# Fitting a minibinder to a streptococcal RelE/ParE toxin

A helical phenylalanine, with acidic residues close by, is the landmark of this site on a Streptococcus type II toxin-antitoxin system toxin of the RelE/ParE family. The structures and outcomes below are model predictions, plausible but never measured.

Target: MDRYKVELAPEVFEQIQSIKNYITVVLQSLVNADRTVERIFDDLERLELFPERGFDADEKVGVQLSKHVKSRGISISKGSYLAFYTIKEDEKLVYVTHLVSSKSDYASLFKL

Starting binder, 73 residues: MTKEEKKKLDEKLLRRILFILGKSSNMTEEDIEEFIRSGKDPEELENYVKSEPVFEFVKQELEEFYERKKKLQ

Co-folded model of the target and the binder:
């Protein structure tokens, strides 16, 4: 069983920071912010194994999210977020490109 | 939170910092551990992490890790 290397796009770090800040400042809970960030990273790390298990993200969103490659997705942090990613099988690389709230109208961000 | 819960959270935070720096820099795990053990200023991570959003995130995580270690002493 091969393990994949998981890398995160800079935009994903920006999104995780925004989530952490929102829970810390708006919801006033450092404990929940810490736990949420921990869950996000733990769930993303699990993509090291069986990343093909993810759903068809391009179909779910209605557009091709990444140029030239199919995107997959998983639900993370107890269903609060969706992570979209690509797989480069020849490099055994999972590249996480987006992190969005599962409750947002995220599809509208990508439609033309 | 109990002392044991805080310790487990700190271990998770450290592991997360190691994960991020291992993927976002040329630092080996040994380099990262020495950086942390010597108590270097997290701002110095700019020398190793080229992406500004990644640098800012991991800098804040390491600052938090140092602060928690001080409170446990």
């Amino acid at each position: 069983m091969d393990r994949y290397k998981v890398e995160l796009a800079p935009e994903v770090f920006e999104q995780i920071q925004s989530i952490k800040n929102y829970i810390t400042v708006v919801l006033q809970s450092l404990v929940n912010a810490d736990r949420t960030v921990e869950r996000i990273f733990d769930d993303l790390e699990r993509l090291e194994l069986f990343p093909e298990r993810g759903f068809d993200a391009d179909e779910k969103v209605g557009v091709q999210l990444s140029k030239h490659v199919k995107s997959r997705g998983i639900s993370i942090s107890k269903g609060s977020y969706l992570a979209f990613y690509t797989i480069k099988e020849d490099e055994k690389l999972v590249y996480v490109t987006h992190l969005v709230s599962s409750k947002s109208d995220y599809a509208s961000l990508f439609k033309l | 939170m109990t002392k044991e819960e805080k310790k487990k959270l700190d271990e998770k935070l450290l592991r997360r910092i190691l994960f991020i720096l291992g993927k976002s820099s040329n630092m080996t795990e040994e380099d990262i551990e020495e950086f942390i053990r010597s108590g270097k200023d997290p701002e110095e991570l700019e020398n190793y992490v080229k992406s500004e959003p990644v640098f800012e995130f991991v800098k804040q995580e390491l600052e938090e890790f140092y602060e928690r270690k001080k409170k446990l002493q």

That phenylalanine is the target's F41. It forms a hydrophobic patch with F13, I16 and V37, bordered by the acidic D34, E38, D42, E45 and E48. The binder initially lay across it using helices 1 and 4. Each design mutated the best binder so far, the working design, and was compared with it.

## 1. F19H

With F19H, the design ranked higher. The phenylalanine in helix 1 had rested against the target's F41 and E45, whereas histidine only grazed E45. Elsewhere, binder R16 gained a salt bridge to target E38, and binder K23 and Q60 hydrogen-bonded to the target's V6 backbone and N21, respectively. These gains may have outweighed the lost packing. H19 was carried forward.

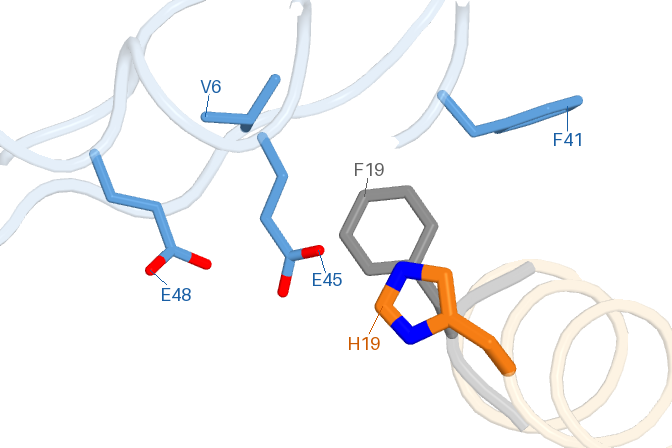
F19H beside target V6, F41, E45 and E48, with the old side chain gray, the new one orange and the target blue. Here and below, any dashes link polar atoms that lie close in one sampled model; only those that persist from model to model count as bonds in the text.

## 2. H19W/K23R/P53A

The predicted effect of H19W/K23R/P53A was positive. Tryptophan covered the target's V6, F41 and E45 and hydrogen-bonded to E48, suggesting that a large ring with an NH suits this boundary between hydrophobic and acidic surfaces. R23 traded the lysine's backbone bond for a salt bridge to target E48, while A53, like the proline, sat against target P10 and E14. Binder K50 paired with target E7, albeit near the like-charged K5, and binder Q60 lost its bond to N21. All three mutations were kept, with no way to divide the credit.

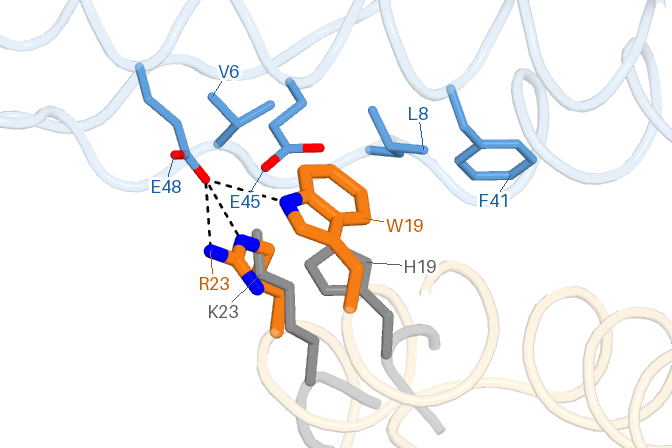
H19W and K23R near target V6, L8, F41, E45 and E48.

## 3. K6L

K6L was expected to give a weaker binder. Neither side chain made lasting contact with the target from this spot in helix 1. Binder K50 moved away from target E7 and K5, but the contacts do not explain why. K6 stayed.

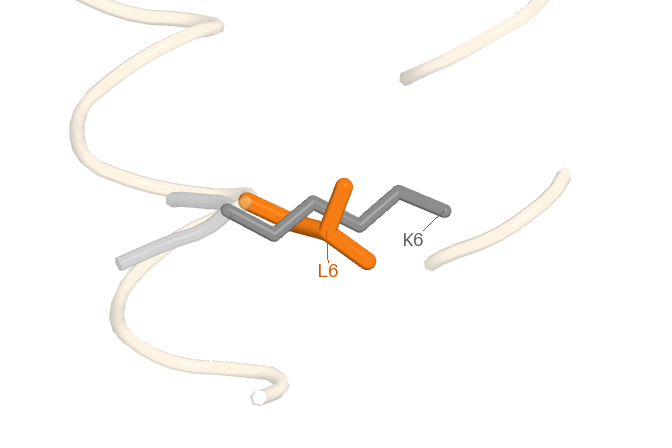
K6L, with no target residue close enough to draw.

## 4. R15K/V54D/R68K

R15K/V54D/R68K ranked far lower and was dropped. Binder R15 had bridged the target's D42 and E45; lysine retained only E45. K68 gave up the arginine's salt bridge to target D34. D54 still lay against target F13, where a carboxylate probably fits poorly in place of valine. Binder I20 also lost contact with F13, and binder R23 with E48.

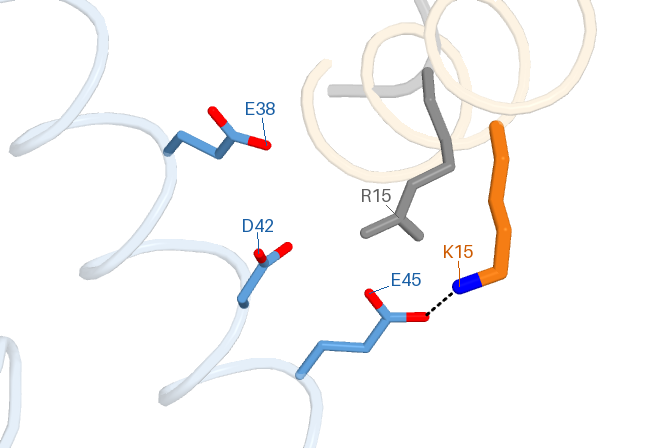
R15K facing target E38, D42 and E45.

## 5. R15H/I20F/F57W

For R15H/I20F/F57W, the predicted effect was strongly negative. H15 lost the arginine's salt bridges. F20 extended beyond the target's F13 and F41 to L8, L44 and E45, but W57 in helix 4 kept only target F13 and Q17, losing I16 and F41. The binder shifted, and its W19 no longer bonded to target E48. The larger rings may have crowded the patch, and the working design stood.

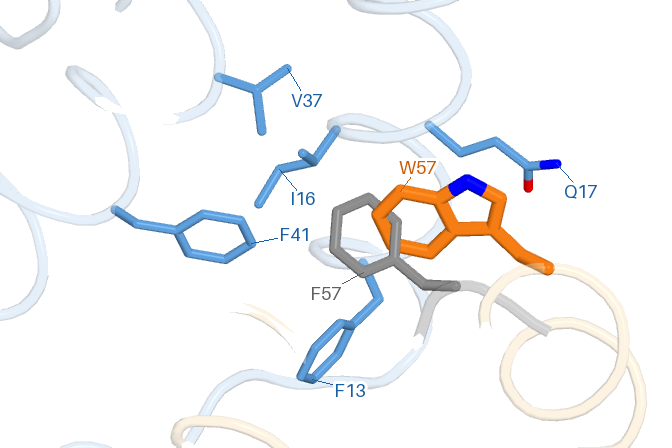
F57W among target F13, I16, Q17, V37 and F41.

## 6. W19V/I20V/V54L

The W19V/I20V/V54L design was expected to be a much weaker binder and was discarded. The model could not place it reliably, so its contacts are unknown. Shrinking binder W19 and I20 presumably left the target's F41 poorly covered, although the larger L54, replacing a valine against target F13, could also have interfered.

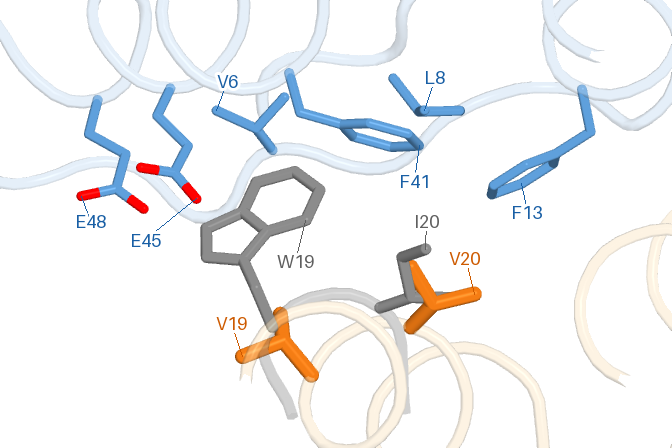
W19V and I20V with target V6, L8, F13, F41, E45 and E48.

## 7. R23H/E61R/E64Q

R23H/E61R/E64Q fell far below the working design. H23 leaned on the target's K5 and V6 instead of pairing with E48. Binder E61 and E64 had both paired with target K20; now R61 turned to target D34 and E38, and Q64 held no stable contact. Binder R16 gained salt bridges to target D42 and E45 but left V37. The new ion pairs apparently did not compensate for the losses.

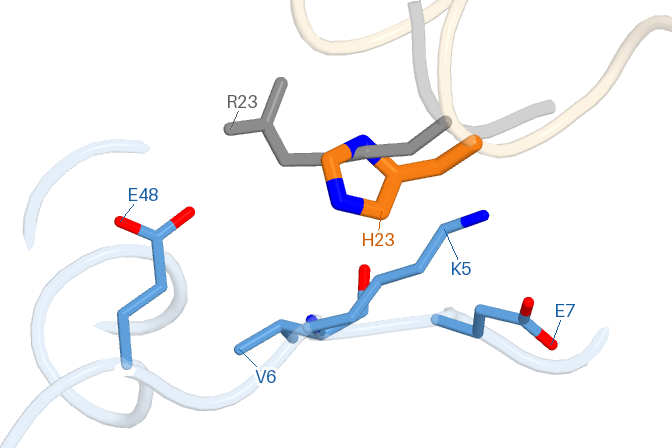
R23H next to target K5, V6, E7 and E48.

## 8. R23K/F57I/Q60K

R23K/F57I/Q60K had a large negative predicted effect and was not kept. No dependable binding arrangement emerged. Binder F57 had spanned the target's F13, I16, Q17 and F41, a reach isoleucine probably lacks. The other mutations replaced the binder's partners for target E48 and Q17, so the cause remains shared or uncertain.

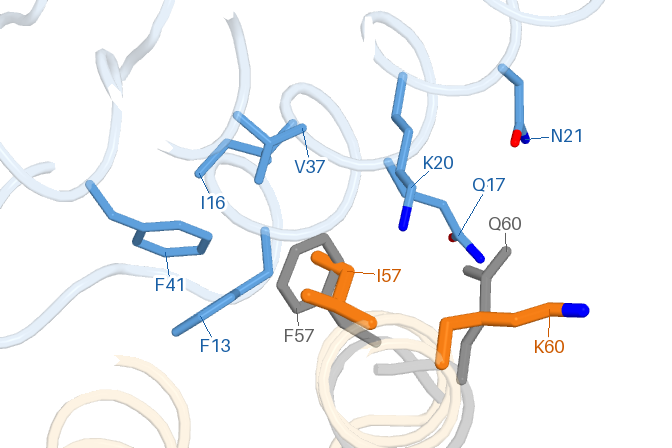
F57I and Q60K near target F13, I16, Q17, K20 and F41.

## 9. M1Y/R16H/S51L

With M1Y/R16H/S51L, the design ranked much lower and was set aside. Its position on the target was uncertain. Binder R16 had lain along target V37 and F41, and the shorter, mostly neutral histidine seems a poor substitute. The loop residues replaced had been more peripheral, binder M1 touching target V31 and S51 just brushing target P10.

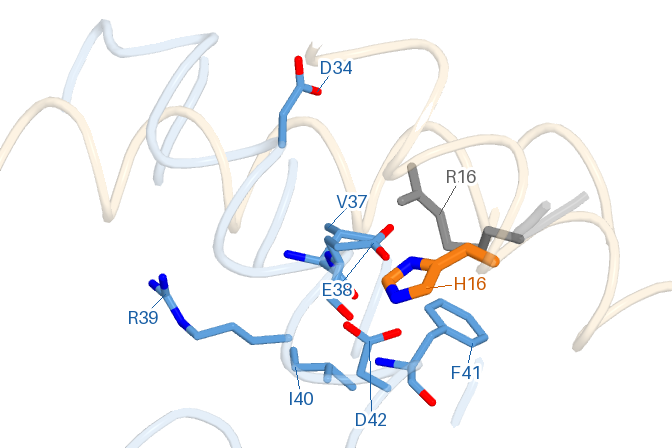
R16H, overlaid on the earlier pose, with target D34, V37, E38, F41 and D42.

## 10. R15K/F57V/R68L

A much weaker binder was predicted for R15K/F57V/R68L, which was also dropped. The model found no convincing placement. Valine would cover less of the target's hydrophobic patch than F57, leucine could not replace R68's salt bridge to target D34, and lysine at binder position 15 had earlier missed target D42.

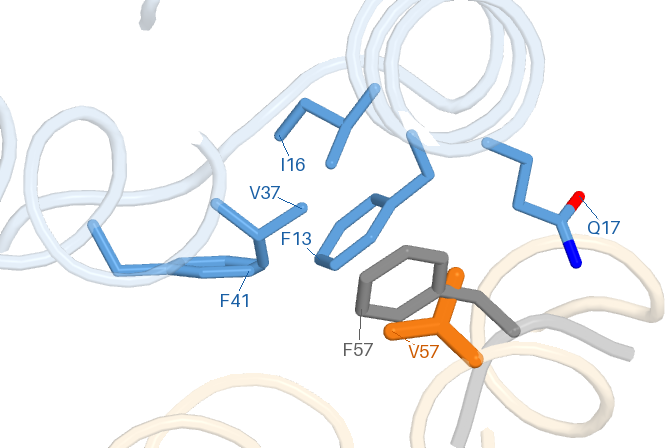
F57V beside target F13, I16, Q17, V37 and F41.

## 11. K8E/L9M/Q60D

K8E/L9M/Q60D ranked higher and became the working design. Binder position 8 stayed clear of the target, while M9 reached target D34, which leucine had not. D60 gave up the glutamine's hydrogen bond to target Q17 and only skimmed Q17 and K20. Binder R16 gained a salt bridge to D34, and binder E64 lost both its pairing with K20 and its unfavorable proximity to D34. A better environment around the target's D34 may explain the gain.

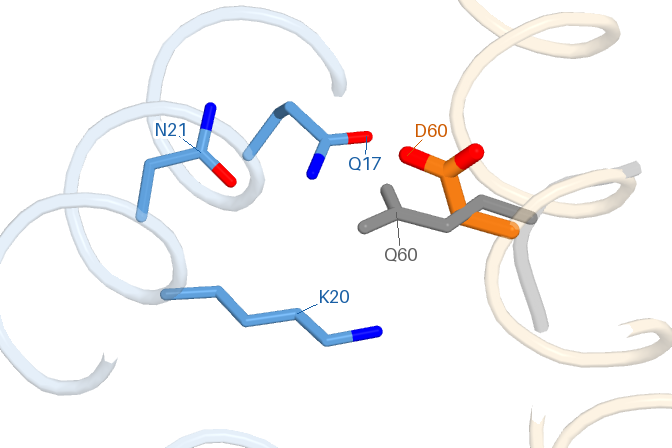
Q60D near target Q17, K20 and N21.

## 12. K12W/S25G/K40R

The predicted effect of K12W/S25G/K40R was sharply negative, and none was retained. The model could not settle on a complex. Binder K12 had lain against target E38, where tryptophan would add bulk and remove a complementary charge. Binder S25 and K40, both in loops, had made no persistent target contacts.

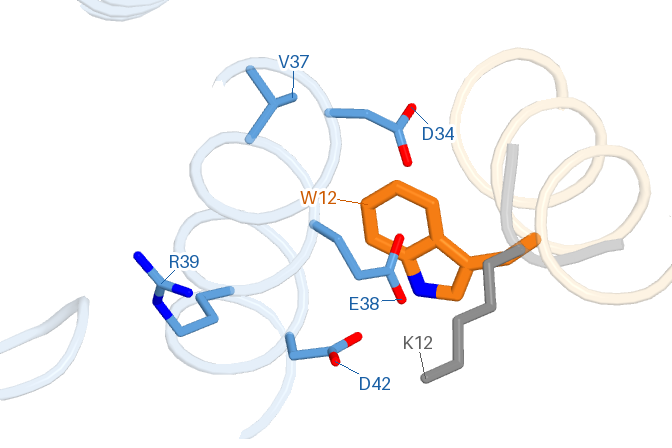
K12W, overlaid on the earlier pose, with target D34, V37, E38, R39 and D42.

## 13. K12W/L13A/S51N

K12W/L13A/S51N ranked far lower, leaving the working design unchanged. W12 lay against the target's R35 and E38, position 13 remained off the interface, and N51 touched target P10 as serine now did. Binder E5 and M9 gained packing around target V31, but binder W19 lost its bond to target E48 and R68 its bridge to D34.

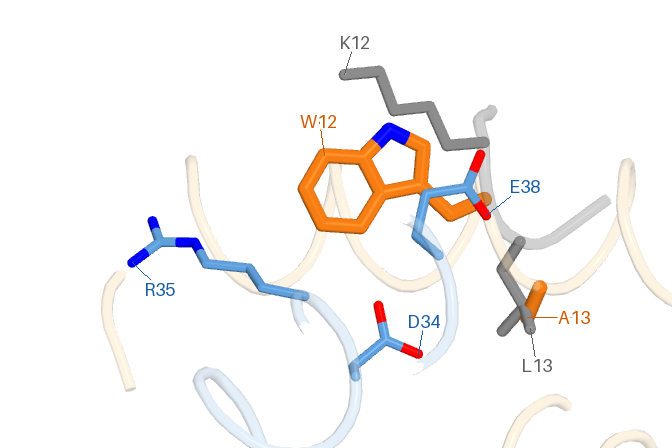
K12W and L13A with target D34, R35 and E38.

## 14. K12W/S24N/S51N

K12W/S24N/S51N was expected to bind far more weakly and was not adopted. The mutated positions kept their target neighbors: E38 for W12, F13 only faintly for N24, and P10 for N51. Binder W19 again lost its bond to target E48, and A53 slipped off P10. K12W is a recurring suspect, though it was never tried alone.

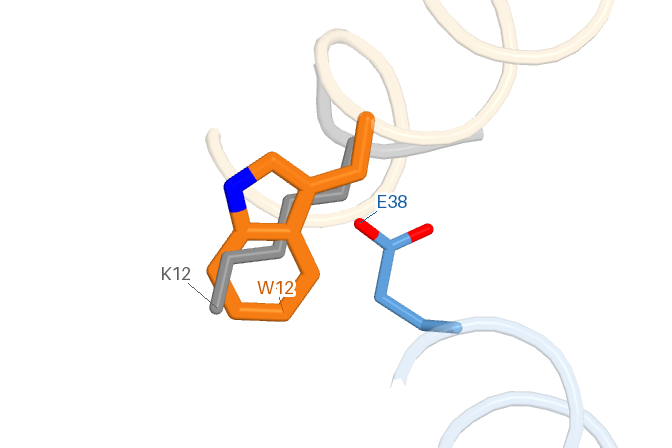
K12W against target E38.

## 15. M9L/W19F/A53P

Restoring starting residues with M9L/W19F/A53P lowered the ranking greatly. F19 covered the same target residues as tryptophan but could not hydrogen-bond to E48. L9 lost target D34, as did binder R16, and the binder shifted. P53 kept alanine's contacts, so the losses in helix 1 seem the likelier cause. The reversions were discarded.

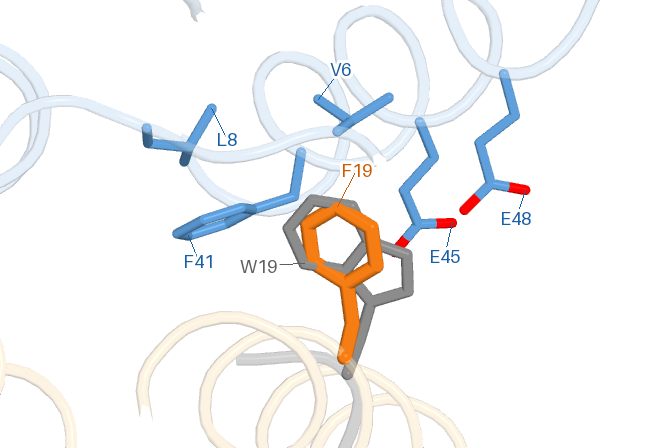
W19F with target V6, L8, F41, E45 and E48.

## 16. M1L/E56D/F57I

M1L/E56D/F57I had a strongly negative predicted effect and was not carried forward. No trustworthy pose was obtained. Binder M1 had touched target V31 and E56 had scarcely reached target Q17, so losing F57's ring from the hydrophobic patch is the most plausible explanation.

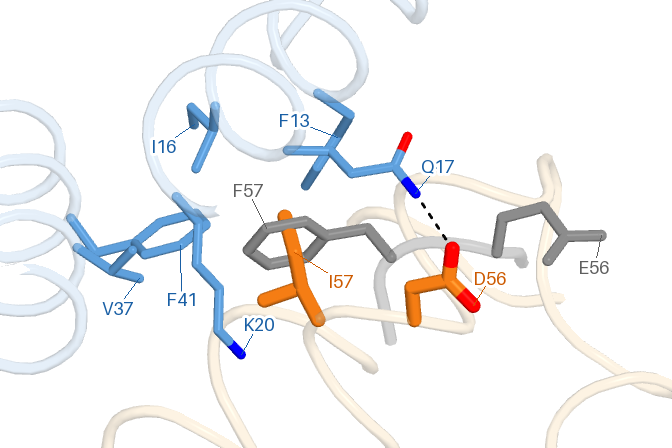
F57I and E56D near target F13, I16, Q17, K20 and F41.

## What the target wants

The best was design 11, carrying K8E/L9M/F19W/K23R/P53A/Q60D relative to the start. It ranked far above the starting binder, with a confidently predicted interface.

Final binder: MTKEEKKEMDEKLLRRILWILGRSSNMTEEDIEEFIRSGKDPEELENYVKSEAVFEFVKDELEEFYERKKKLQ

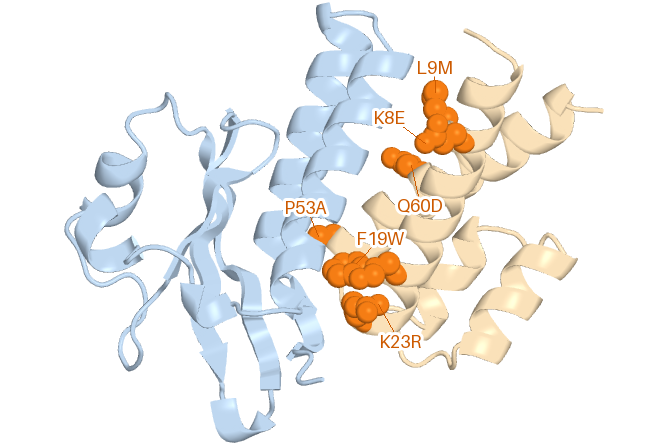
The final complex, with the target pale blue, the binder pale orange and side chains differing from the start as orange spheres.

The predictions favor a fitted hydrophobic center, with binder I20, V54 and F57 over the target's F13 and F41 patch. At its edge, they favor tryptophan at binder position 19, packing against target F41 while hydrogen-bonding to E48.

Around that center they favor long, basic binder side chains facing the target's acids: K12 at E38, R15 at D42 and E45, R16 at D34 and E38, R23 at E48, and R68 at D34. Binder M9 adds packing at D34, while K50 and E61 pair with target E7 and K20.

The predictions argue against resizing binder F57 or I20, putting charge at position 54 or tryptophan at 12, and replacing the interface arginines. Those mutations all came in combinations, so each warning is an inference.